Researcher: The target is a DUF1905 domain-containing protein from an unclassified Rhodanobacter.

Target sequence: MPLAKAKPITFEAEILGRGPNGAWAYIRLPFNALEVFGRKGQIPVRGAINGFDYRNTLMPRGDGSHILGLNKDLQRGAKAVPGDTVTVTLEFDEAPRDVVVPNDLQSILNKSDAQAKAFAALSYSHRKEFVDWIESAKRPETRAARIDKTVIMLAQRKTPKG

Starting minibinder: SVTPEERREVERYFEEAPARLRDEELRVKAEWVRDILRQARSGGISYSQADQQVGAYAAELEETVELGGASPDIERLLRFAELAAQALAEQ

Modelled complex:
């Protein structure tokens, strides 16, 4: 039985770090993540910081403790910078970490249960091939065409590489 | 911006550093950055999430250097972690 059903943890923490313009920052956890989540190493989590939703990974420090990183986007969303105290909600993220499907591709896949199921049934590497191909398009017209072709290729059981 | 040569140098550094570093906490950080970079290249995590993770280690190392805990190993690890985070952010 996985330990993934723990209730969200809420705590206050000071944002640490002093990188150039506060571009990179982190929070130390006030609890032992192994005891709470039953995992050493990297622990996938999700939650909110000052009400701003996030998905991230708890990173081990090597001394038995973990940190949660904050980049510029997360700091901006939380309206907080190093030196500020923030409210953090955090829980184990049960969803497997996988290829991030961009919103426009997801919208097209959702138009048909068959399409959504076909994409979900692909291996990790095949899903990555489609997403990387779509994301590498520099022009919106090319991106849209690649999304449309993705639907066709799924029906043909093909990938961008063949 | 990070050049292709710098990207290769970052990858080489993190592939080699865990075997060379004596300090256990530095070894753990180098191993995790190596694994983060591998996962980002394979699509196991997004570049934005990889940037958050590598950036956190860079910020912690930078704070150590500013507080007088510098060493050649820490300074080198910091330099490469910052370069890695910049490279990830540019993806």
């Amino acid at each position: 039985m996985p330990l993934a059903k723990a209730k969200p943890i809420t705590f206050e923490a000071e944002i640490l770090g002093r990188g150039p313009n506060g571009a990179w920052a982190y929070i130390r956890l006030p609890f032992n993540a192994l005891e709470v989540f039953g995992r050493k190493g990297q622990i996938p989590v999700r939650g909110a910081i000052n009400g701003f939703d996030y998905r991230n990974t708890l990173m081990p420090r090597g001394d038995g403790s973990h940190i949660l990183g904050l980049n510029k986007d997360l700091q901006r969303g939380a309206k907080a910078v190093p030196g500020d105290t923030v409210t953090v909600t955090l829980e184990f993220d049960e969803a497997p970490r996988d290829v991030v499907v961009p919103n426009d591709l997801q919208s097209i896949l959702n138009k048909s249960d068959a399409q959504a199921k076909a994409f979900a049934a692909l291996s990790y590497s095949h899903r990555k091939e489609f997403v990387d191909w779509i994301e590498s398009a520099k022009r919106p017209e090319t991106r849209a065409a690649r999304i449309d072709k993705t639907v066709i290729m799924l029906a043909q059981r093909k990938t961008p590489k063949g | 911006s990070v050049t292709p040569e710098e990207r290769r140098e970052v990858e080489r550094y993190f592939e080699e550093a865990p075997a060379r570093l004596r300090d256990e906490e530095l070894r753990v950080k180098a191993e995790w950055v190596r694994d983060i970079l591998r996962q980002a290249r394979s699509g196991g995590i997004s570049y934005s999430q990889a940037d958050q993770q590598v950036g956190a280690y860079a910020a912690e190392l930078e704070e150590t250097v500013e507080l007088g805990g510098a060493s050649p190993d820490i300074e080198r690890l910091l330099r490469f972690a910052e370069l890695a985070a910049q490279a990830l952010a540019e993806q």

Modeller: Every structure and binding outcome here is a computed prediction, not a measurement.

Researcher: What is the expected affinity change for the binder substitution E62L?

Modeller: A predicted decrease. E62, in helix 3, only grazes the target's R18, G19 and P20, and the leucine design has no reliable pose. Losing a negative charge near that arginine may matter, though such faint contacts explain little.

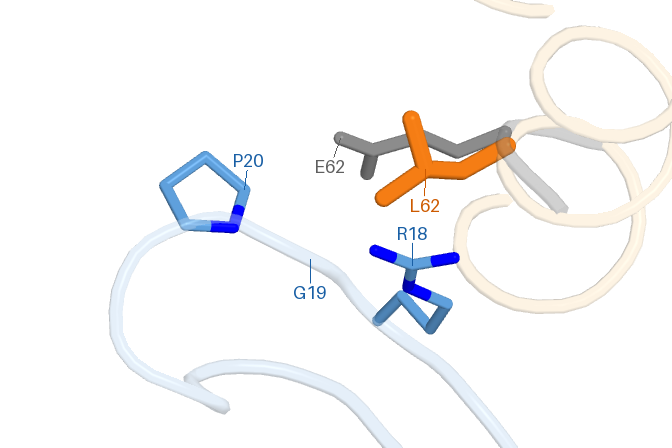
E62L laid onto the earlier pose near target R18, G19 and P20, with the old side chain gray, the new one orange and target residues blue. Dashes in these pictures mark polar contacts in a single prediction; a bond that most other predictions lack is treated as absent in the text.

Researcher: Does A56W favour or disfavour binding?

Modeller: Neither, by prediction. The helix 3 alanine lightly brushes the target. Tryptophan packs against target W24, G69 and L70 and hydrogen-bonds to the backbone of A25, but the binder shifts, perhaps offsetting those gains. We keep alanine.

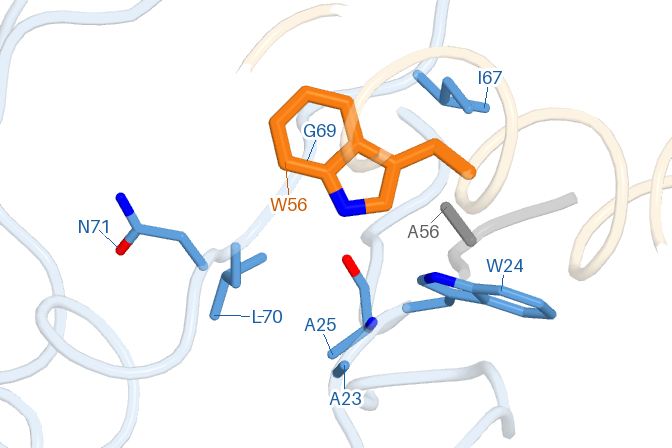
A56W with target W24, A25, G69 and L70.

Researcher: Good or bad for binding: E25V?

Modeller: Bad, in the model. E25, in helix 2, rests against target G62 and D63. Valine removes the like-charge pairing with D63, yet no dependable pose emerges. A branched, hydrophobic side chain may suit this polar loop poorly.

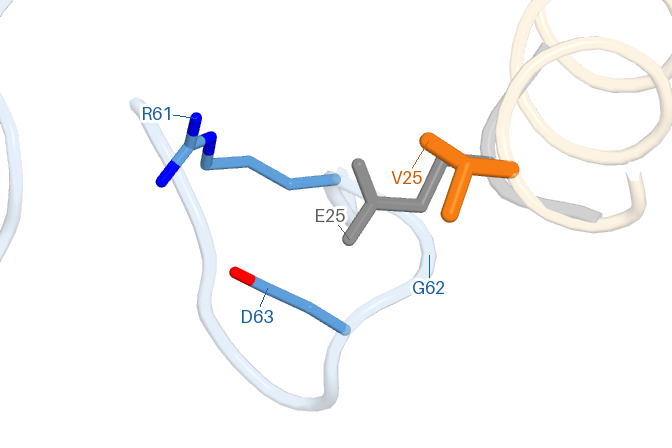
E25V laid onto the earlier pose beside target R61, G62 and D63.

Researcher: Does Q53E bind less well than the current lead?

Modeller: Yes, it is predicted to bind far less well. Q53, in helix 3, hydrogen-bonds to target T57 and lies against M59. With glutamate, the binder cannot be placed confidently. The shape is similar, so the likely problem is losing the amide's hydrogen-bond donor or burying a charge.

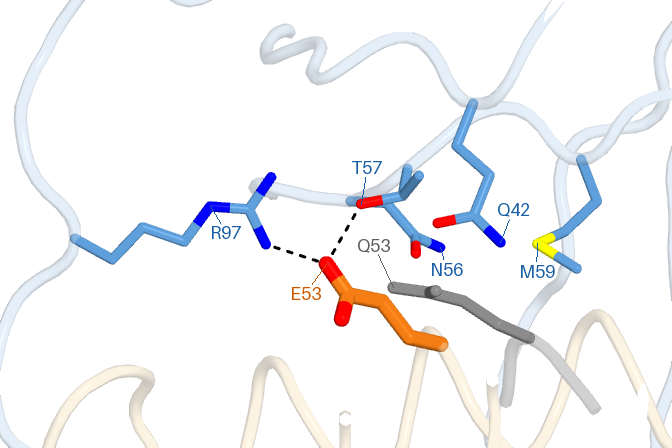
Q53E with target N56, T57 and M59.

Researcher: Any binding benefit from W32T?

Modeller: Yes, a large predicted benefit. The helix 2 tryptophan lies against target G41, Q42 and P60. Threonine keeps the Q42 contact, while binder Q52 gains packing on target G69. Removing bulk may let the helices seat better. This becomes the current lead.

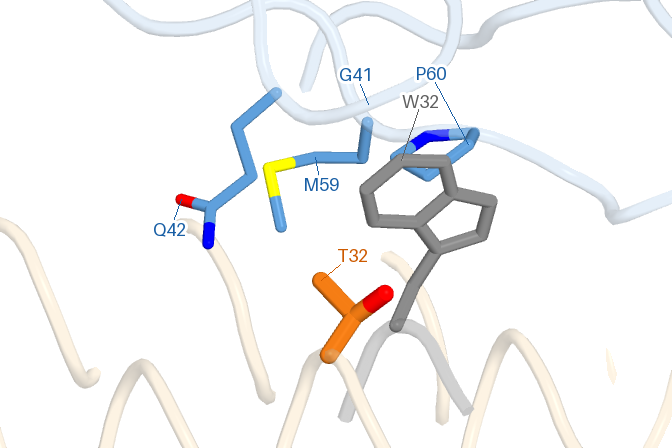
W32T with target G41, Q42 and P60.

Researcher: Your verdict on E82R: tighter, looser or the same?

Modeller: About the same, as modelled. E82, in helix 4, contacts target P20, whereas arginine just skims target W24, and binder D51 loses its packing on that ring. Charge seems to matter little here, and E82 stays.

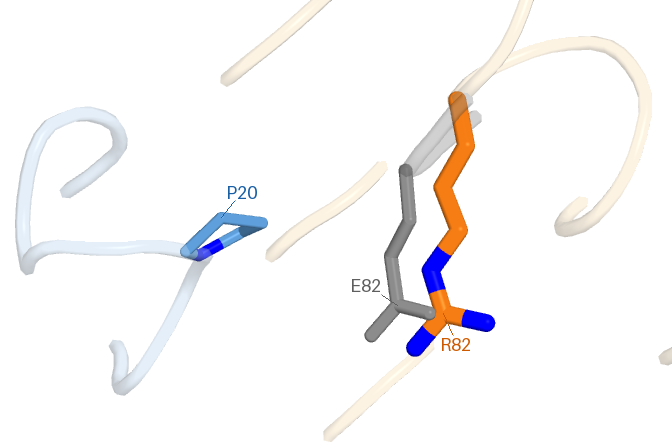
E82R near target P20.

Researcher: What affinity change is expected from G44S together with E60H?

Modeller: A computed decrease. Loop residue G44 hardly reaches the target, and serine makes no lasting contact. In helix 3, histidine keeps E60's packing on target Y26 and R61 but trades the R61 salt bridge for a hydrogen bond. The pose moves, and binder D51 loses target W24. The missing salt bridge is a plausible cause, but this pair cannot separate the substitutions.

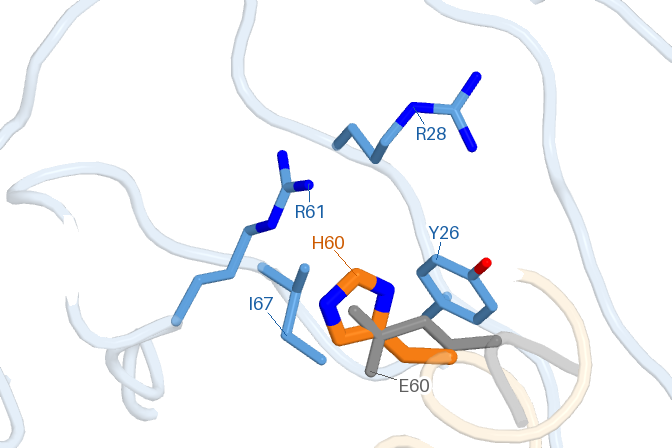
E60H with target Y26, R28 and R61.

Researcher: Does D51E help or hinder binding?

Modeller: It is predicted to help. In helix 3, aspartate both packs on target W24 and hydrogen-bonds to it. Glutamate keeps just the bond, while binder A58 and Q86 gain packing on W24, and A56 on target Y26. The longer side chain may give its neighbours room to settle. This is now the current lead.

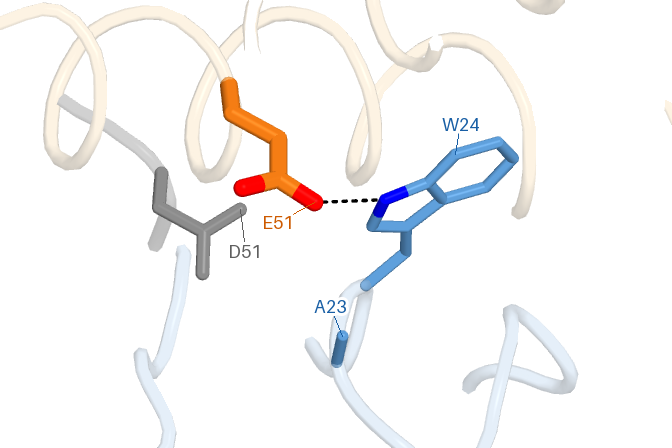
D51E with target A23 and W24.

Researcher: Is G44S alone good or bad for binding?

Modeller: Neither, the predictions say. Glycine has no persistent contact here, and serine only brushes target V100. Binder E62 gains a salt bridge to target R18, while binder Q86 leaves target W24. We keep G44. This points to E60H as the earlier pair's liability, although the lead has since changed.

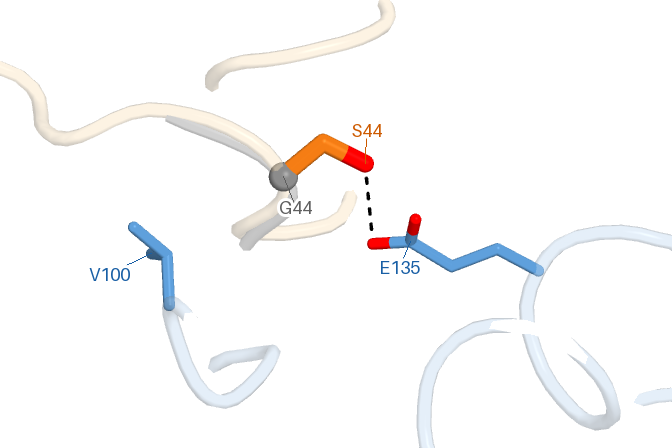
G44S near target V100 and E135, with the old binder laid onto the new pose.

Researcher: Does E25S bind less well than the current lead?

Modeller: No, about as well, by prediction. Serine gives up glutamate's contacts with target G62 and D63, including the like-charge pairing, and hydrogen-bonds to the backbone of target R61. Alongside the valine result, this suggests polarity matters more here than charge. E25 stays.

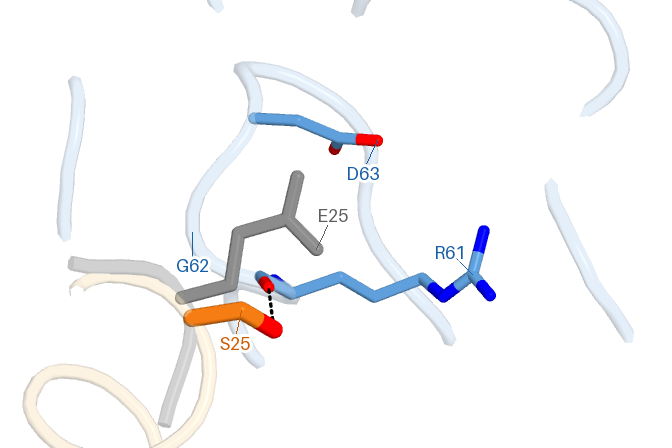
E25S with target R61, G62 and D63.

Researcher: Does Y57E bring any binding benefit?

Modeller: None, it's a large predicted liability. Y57, in helix 3, packs on target M59 and I67 and hydrogen-bonds to the backbone of P60. Glutamate forms a salt bridge with target R61 instead, the binder moves, and helix 2 loses contacts with target R61, G62 and D63. A charge pair apparently cannot replace the ring's fit.

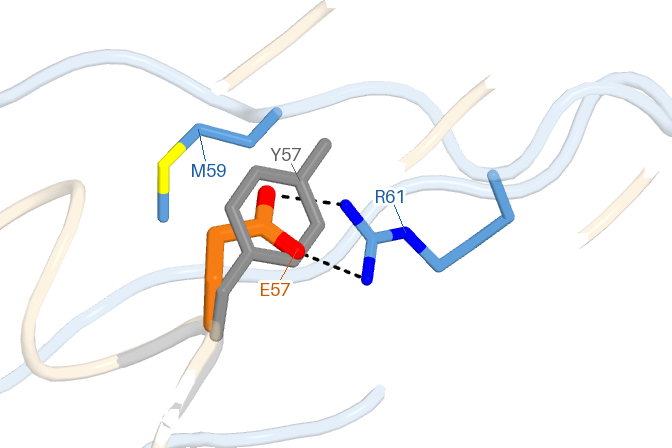
Y57E with target M59 and R61, the old binder laid onto the new pose.

Researcher: Tighter, looser or the same with Q39R and Q52N together?

Modeller: Tighter, as computed. In helix 2, arginine turns a faint contact with target Q42 into a hydrogen bond. In helix 3, Q52 bonds to target N56 and the backbone of N71. The shorter asparagine bonds instead to the backbones of target A23, A25 and L70, still packing on G69, L70 and N71. Binder Q53 picks up target N56, while binder E51 loses its bond to target W24. Either substitution could be responsible, and both enter the current lead.

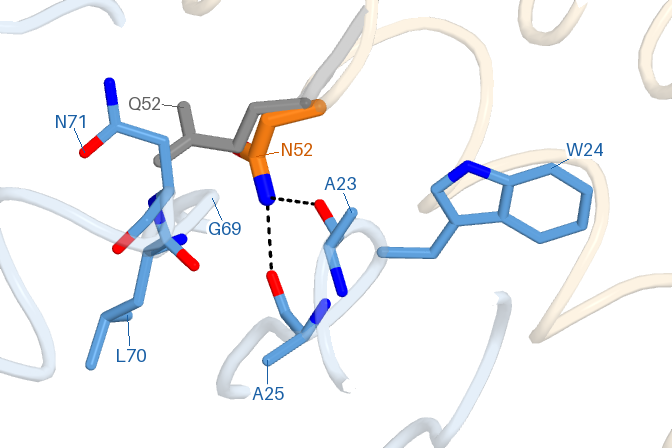
Q52N with target A23, A25, G69, L70 and N71, the old binder laid onto the new pose.

Researcher: How is affinity expected to change with Y57T?

Modeller: A large decrease is predicted. Threonine holds none of tyrosine's contacts with target M59, P60 and I67. The binder shifts, gaining bonds to target N71 but pulling its V28 off target P60 and G62. Threonine is probably too short to span the gap.

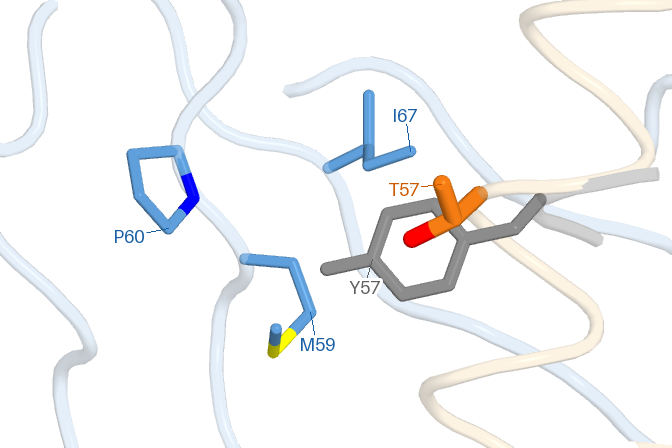
Y57T with target M59, P60 and I67.

Researcher: Does Y57D favour or disfavour binding?

Modeller: It strongly disfavours binding in the model. Aspartate makes no stable contact where tyrosine did, the pose changes, and binder E25 and V28 lose contacts around target P60 to D63. A short, charged group seems ill suited to the hydrophobic patch of target M59 and I67.

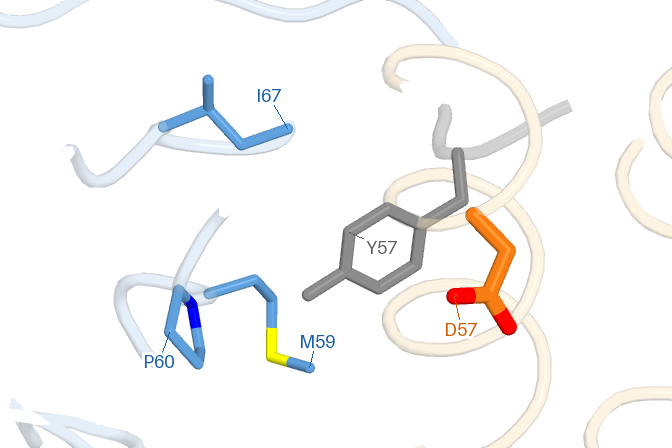
Y57D with target M59, P60 and I67.

Researcher: Good or bad: E51K with Y57F?

Modeller: Very bad for predicted binding, with no trustworthy pose. Lysine reverses the charge of E51, which by now only grazes target A23 and W24. Phenylalanine keeps the ring but lacks the hydroxyl for bonding to the backbone of target P60. That bond may be important, but neither substitution is isolated.

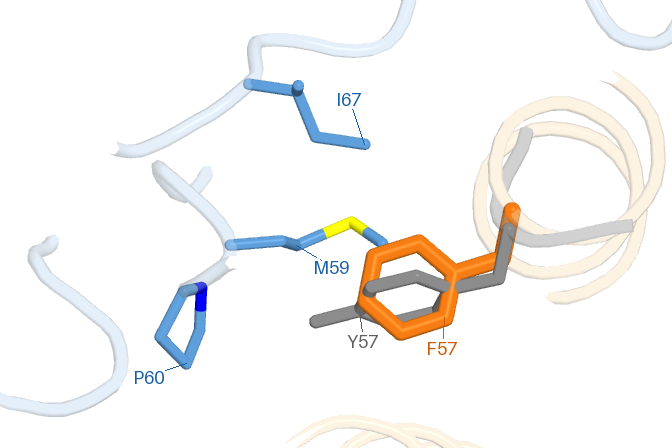
Y57F laid onto the earlier pose beside target M59, P60 and I67.

Researcher: Which design is best overall?

Modeller: The one carrying W32T, Q39R, D51E and Q52N. It has a confidently modelled interface and is predicted to bind far better than the start.

Final sequence: SVTPEERREVERYFEEAPARLRDEELRVKAETVRDILRRARSGGISYSQAENQVGAYAAELEETVELGGASPDIERLLRFAELAAQALAEQ

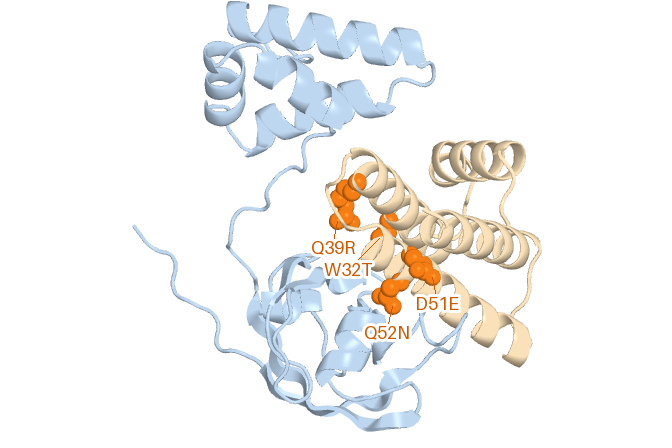
The final complex, with the target pale blue, the binder pale orange and side chains that differ from the start as orange spheres.

Researcher: What does this target want from a binder?

Modeller: The predictions favour an interface centred on helix 3. Keep tyrosine at 57 to cover target M59 and I67 and bond to the P60 backbone. Keep a neutral amide at 53, and probably glutamate at 60, facing target R28 and R61. At 51, glutamate is favoured over aspartate.

In helix 2, they favour threonine over bulky tryptophan at 32, and a polar residue at 25. R39 and N52 are favoured as a pair, bonding to target Q42 and the target backbone respectively.

Avoid short or acidic replacements at 57, glutamate at 53, valine at 25 and leucine at 62. The substitutions tried singly at 44, 56 and 82 offer no predicted gain, even when they add contacts.